The target is a bacterial ABM domain-containing protein.

Target sequence: MIALVVTINIKPGFKDQFMASMMGDARGSNNDEPGCLRFDVLQDNEDENQIHLYEIYKDDAAVEAHRNAPHYVKWREECKDWFATENVRRLATPVYPPPEKWEKRAPVD

Starting nanobody (VHH), numbered sequentially along the chain: EVQLLESGGGLVQPGGSLRLSCAASGFTFRYYNMYWVRQAPGKGPEWVSTISGFDDLTWYADSVKGRFTISRDNSKNTLYLQMNSLRAEDTAVYYCAKALRLIGNKPELYRGQGTLVTVSS

All structures and binding changes here are computed predictions, not laboratory measurements.

## Candidate 1

Swapping D to L at position 55, in the binder's CDR2, is predicted to be deleterious. A negative charge gives way to a hydrophobic branch, but neither version can be placed reliably on the target, so contacts cannot explain the result. The starting design remains the reference, the best design so far.

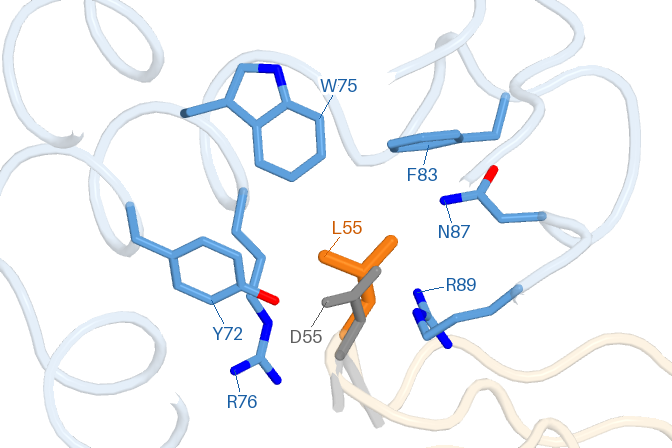
D to L at position 55, with the old side chain gray, the new one orange, and target residues Y72, W75, R76 and R89 blue. Each close-up shows one of several predicted models, with close polar atoms joined by dashes; the text counts only contacts that most of the models share.

## Candidate 2

In CDR3, L to Y at position 102 is predicted to be beneficial. The binder now takes a well-defined position, with Y102 lying against target V88 and R90. A broad aromatic ring plausibly covers this stretch of strand better than leucine does. This candidate becomes the reference.

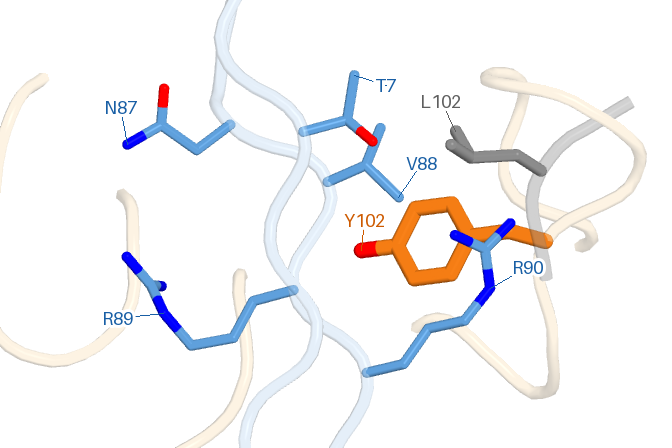
L to Y at position 102, beside target V88 and R90.

## Candidate 3

Together, N to I at position 33, L to I at position 57 and N to L at position 105 are predicted to be strongly deleterious. In the reference, N33 hydrogen-bonds to the backbone of target N87, L57 rests on target K80 and F83, and N105 meets target V88. The candidate has no dependable placement. Isoleucine cannot supply the N33 side-chain bond, though any of the swaps could contribute.

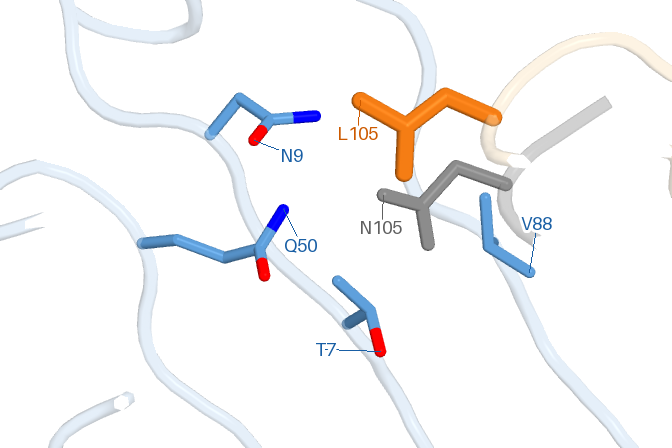
N to L at position 105, near target T7, N9, Q50 and V88.

## Candidate 4

Pairing Y to W at position 32 with D to Y at position 55 is predicted to be strongly deleterious. Binder Y32 normally contacts target L91, while D55 bonds through its backbone to target R76 and forms a salt bridge with target R89. After the swaps, the binding mode is uncertain. Added bulk, the lost charge or both may be responsible.

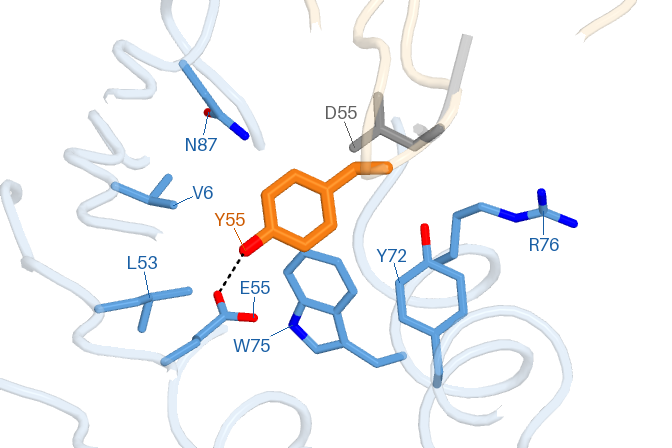
D to Y at binder position 55, among target Y72, W75, R76 and N87.

## Candidate 5

This candidate combines Y to F at position 31, Y to F at position 35 and T to A at position 50, and is predicted to be deleterious. Each swap removes a hydroxyl from a hydrogen-bonding residue: Y31 bonds to target D60, and Y35 and T50 to target E86. No clear arrangement remains, suggesting that at least one of these donors matters to the target's acids.

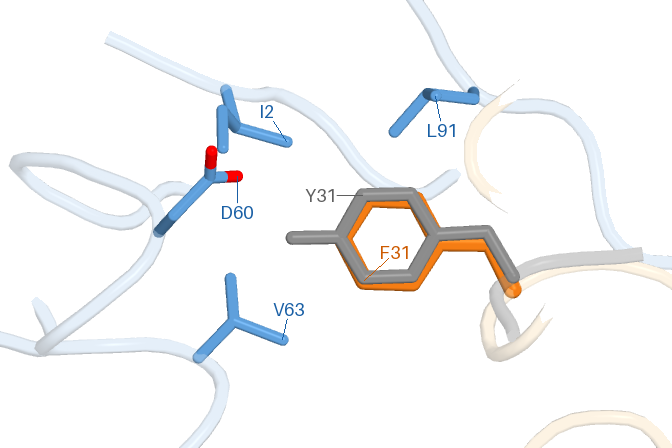
Y to F at position 31, with target D60, V63 and L91.

## Candidate 6

A strongly deleterious effect is predicted for F to G at position 54 with P to N at position 107. The F54 ring sits against target L4, V63 and R89, whereas P107 only grazes target E86. Losing the ring seems the likelier cause, but the swaps come together and the new complex is too uncertain to interpret.

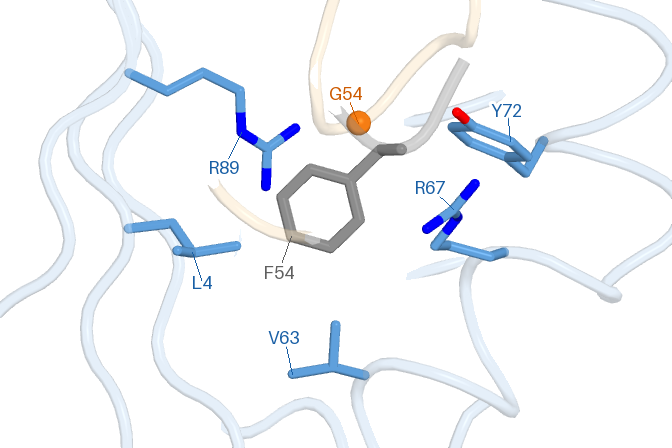
F to G at position 54, surrounded by target L4, V63, R67 and R89.

## Candidate 7

Swapping R to N at position 30, Y to V at position 102 and N to S at position 105 is predicted to be deleterious. Binder R30 has only a marginal contact with target D60, but Y102 and N105 both cover target V88. Shrinking the two CDR3 side chains may uncover that hydrophobic spot, although the candidate's own contacts are unresolved.

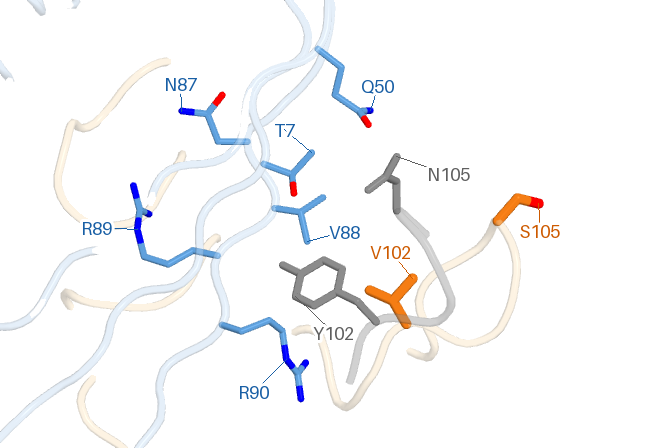
Y to V at position 102 and N to S at position 105, near target V88 and R90.

## Candidate 8

With Y to R at position 102 and N to I at position 105, the predicted effect is deleterious. Both partners of target V88 change again, and the binder's placement becomes doubtful. Arginine could be repelled by target R90, but a missing ring is the broader explanation: designs with leucine, valine or arginine at 102 all trail the tyrosine reference. Position 105 may also contribute.

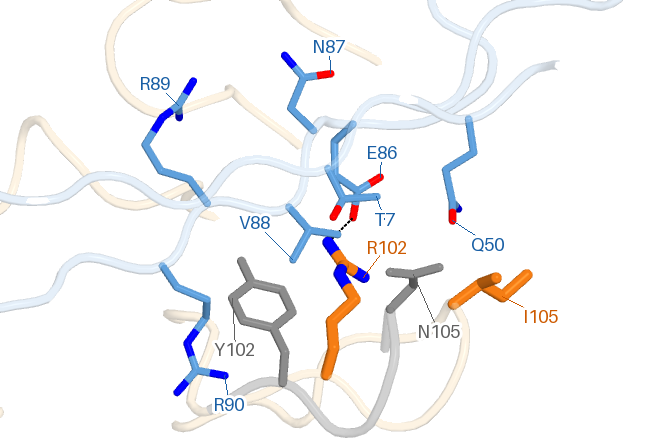
Y to R at position 102 and N to I at position 105, facing target V88 and R90.

## Candidate 9

On its own, L to I at position 57 is predicted to be neutral. Isoleucine keeps the contact with target F83 but gives up target K80, and binder T50 loses its hydrogen bond to target E86. This tolerance suggests that candidate 3 suffers mainly from its swaps at 33 or 105. The reference keeps L57.

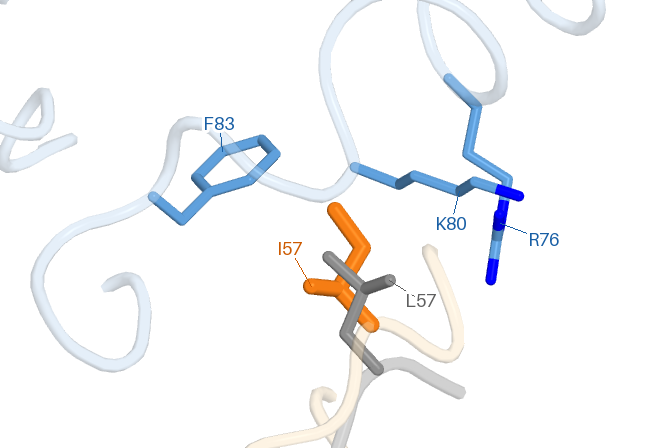
L to I at position 57, next to target K80 and F83.

## Candidate 10

Combining N to D at position 33 with G to L at position 104 is predicted to be strongly deleterious. In the reference, N33 bonds to the backbone of target N87, and the G104 backbone bonds to target R90. The candidate yields no trustworthy complex. Aspartate may be repelled by nearby target E86, and leucine may disturb a loop shape that glycine permits.

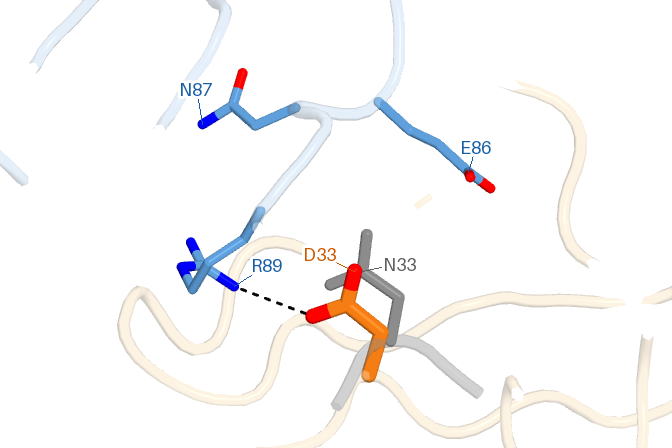
N to D at position 33, with target E86, N87 and R89.

## Candidate 11

In CDR1, Y to V at position 31 is predicted to be deleterious. Tyrosine hydrogen-bonds to target D60 while leaning on target V63 and L91. Valine, apparently too short, only brushes target V63, R89 and L91 and has no hydroxyl to offer. Binder Y35 and T50 also lose some contact with target E86.

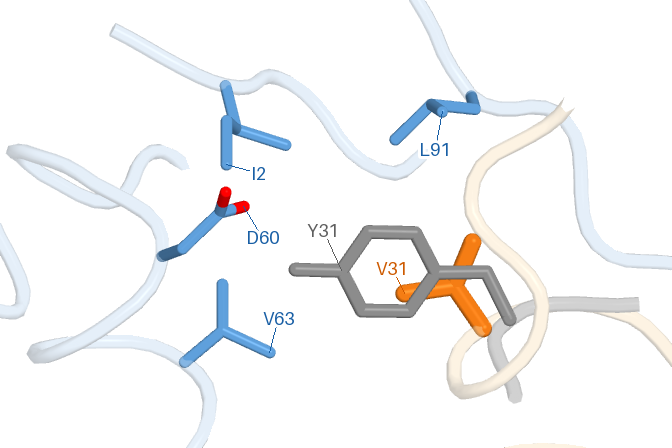
Y to V at position 31, beside target D60, V63 and L91.

## Candidate 12

The swap P to Y at position 107 is predicted to be deleterious. Proline scarcely reaches target E86, and the tyrosine version cannot be positioned with confidence, so contacts offer little explanation. Proline's rigidity may help shape CDR3.

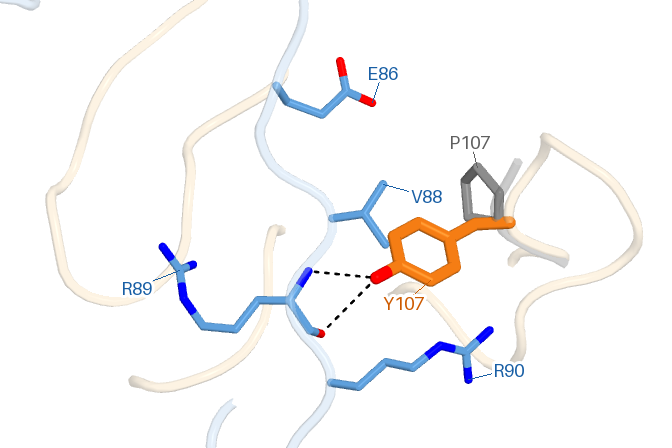
P to Y at position 107, near target E86 and V88.

## Candidate 13

In CDR2, G to A at position 53 is predicted to be beneficial. Glycine's backbone hydrogen bond to target R89 gives way to a light touch. Elsewhere, binder N33 settles against target E86 and binder F54 against target R67, while the T50 hydrogen bond and D55 salt bridge disappear.

These mixed changes do not clearly explain the gain, though alanine may steady the loop by restricting its backbone. The new reference carries A53 and Y102.

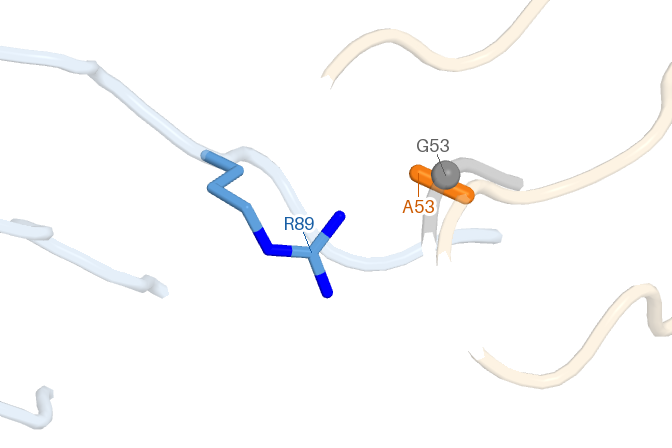
G to A at position 53, beside target R89.

## Candidate 14

Taken together, R to S at position 30, L to V at position 57 and W to Y at position 59 are predicted to be beneficial. Position 30 trades a salt bridge with target E64, present in the current reference, for a faint contact with target R67. V57 preserves the contacts with target K80 and F83. Y59 stays against target T85 and E86 and adds a hydrogen bond to the T85 backbone.

Binder D55 also gains a bond to target N87, while N33 loses its packing against target E86 and F54 its backbone bond to target R67. No single swap can be credited, and all three enter the reference.

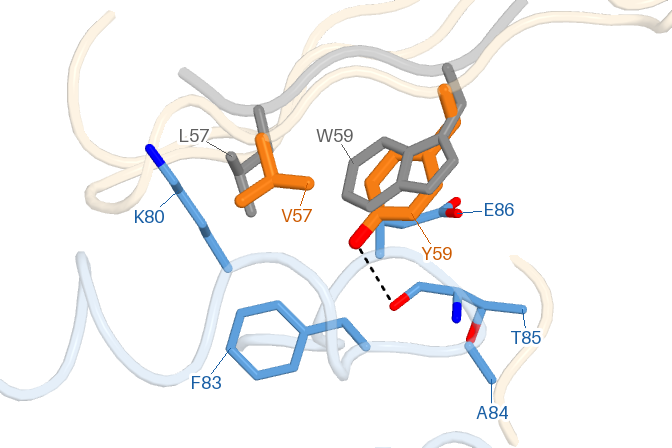
W to Y at position 59 and L to V at position 57, along target K80, F83, T85 and E86.

## Candidate 15

Swapping D to E at position 55 and Y to W at position 59 is predicted to be beneficial. Binder E55 keeps the bond to target N87, shifts from target R76 to W75 and F83, and forms a salt bridge with target R89. Its extra methylene plausibly provides the reach. The restored W59 spreads along the target loop from F83 to E86, bonding to the backbone of A84 instead of T85.

Elsewhere, binder N33 and Y35 close against target E86 and the A53 backbone bonds to target R67, although Y102 no longer lies against target R90. Either swap could drive the gain, and both are carried forward.

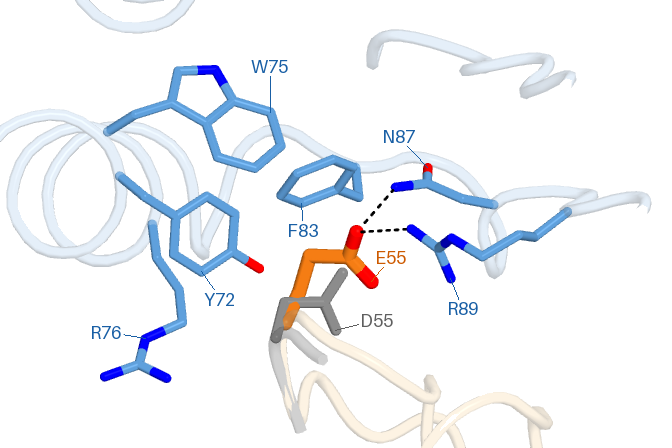
D to E at position 55, among target W75, R76, F83, N87 and R89.

## Candidate 16

For Y to L at position 31, the predicted effect is strongly deleterious. Leucine retains target L91 but loses target V63 and the hydrogen bond to target D60. Binder F54 also exchanges target L4 for Y72, and W59 lets go of target A84. As with valine, hydrophobicity alone seems unable to replace tyrosine's reach and hydroxyl.

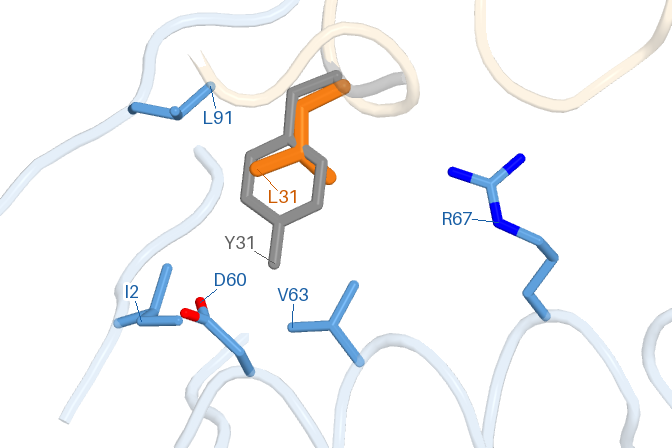
Y to L at position 31, facing target D60, V63 and L91.

## Candidate 17

Changing F to Y at position 54 is predicted to be strongly deleterious. The ring keeps target R67 and R89 and now leans on target Y72, but leaves target L4 and V63. That nonpolar patch probably accommodates a hydroxyl poorly. Binder S30, Y35 and W59 lose contacts too, so one added oxygen has effects across the modelled interface.

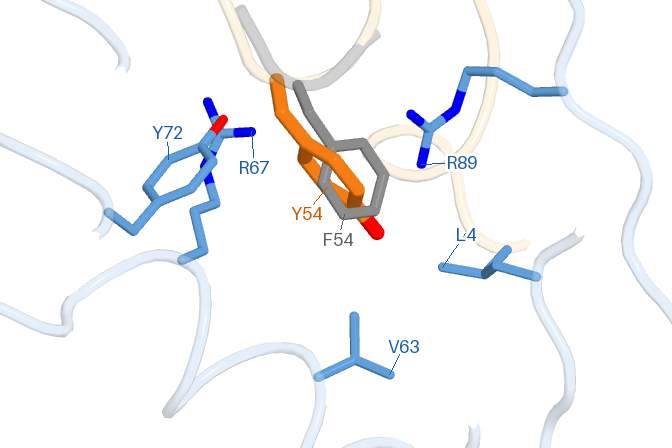
F to Y at position 54, with target L4, V63, R67, Y72 and R89.

## Candidate 18

The pair Y to R at position 35 and G to F at position 104 is predicted to be strongly deleterious. R35 replaces tyrosine's hydrogen bond and packing at target E86 with a salt bridge. F104 loses glycine's backbone bond to target R90 and finds no lasting partner, and binder W59 parts from target A84.

New contacts appear, including binder N33 bonding to target E86 and binder D56 pairing with target R76, but apparently do not compensate. Neither swap can be blamed alone.

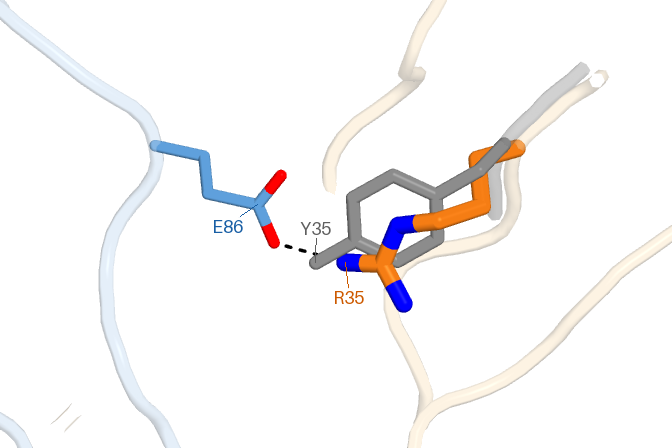
Y to R at position 35, beside target E86.

## What the predictions favor

Candidate 15 is the best design overall, predicted to bind far better than the start. It carries R to S at position 30, G to A at position 53, D to E at position 55, L to V at position 57 and L to Y at position 102.

Final sequence: EVQLLESGGGLVQPGGSLRLSCAASGFTFSYYNMYWVRQAPGKGPEWVSTISAFEDVTWYADSVKGRFTISRDNSKNTLYLQMNSLRAEDTAVYYCAKALRYIGNKPELYRGQGTLVTVSS

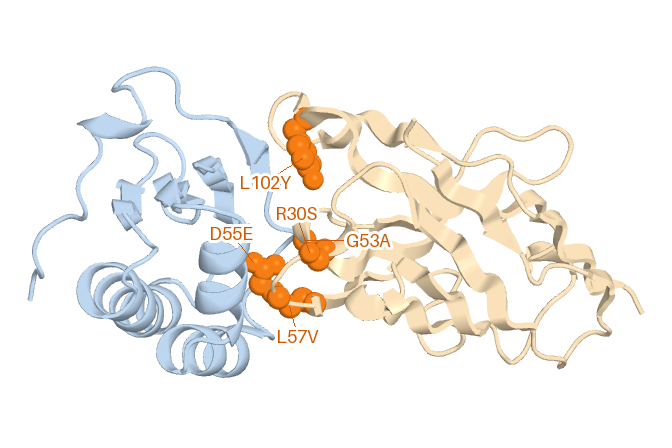
The final complex, with the target pale blue, the binder pale orange and side chains that differ from the start as orange spheres.

The predictions favor aromatic residues matched to their surroundings. Tyrosine suits binder position 31, where target D60 offers a hydrogen bond beside nonpolar surface, while phenylalanine suits 54, against target L4 and V63. Tyrosine at 102 covers target V88, and small alanine is preferred to glycine at 53. Position 57 accepts several branched hydrophobic residues against target F83.

With less certainty, because the swaps are grouped, the predictions favor glutamate at 55 reaching target N87 and R89, a large aromatic at 59, neutral hydrogen-bond donors at 33 and 35 near target E86, and glycine at 104 beside target R90. They disfavor aliphatic residues at 31, a hydroxyl on the ring at 54, and replacing the acid at 55 with an uncharged residue or giving up the proline at 107.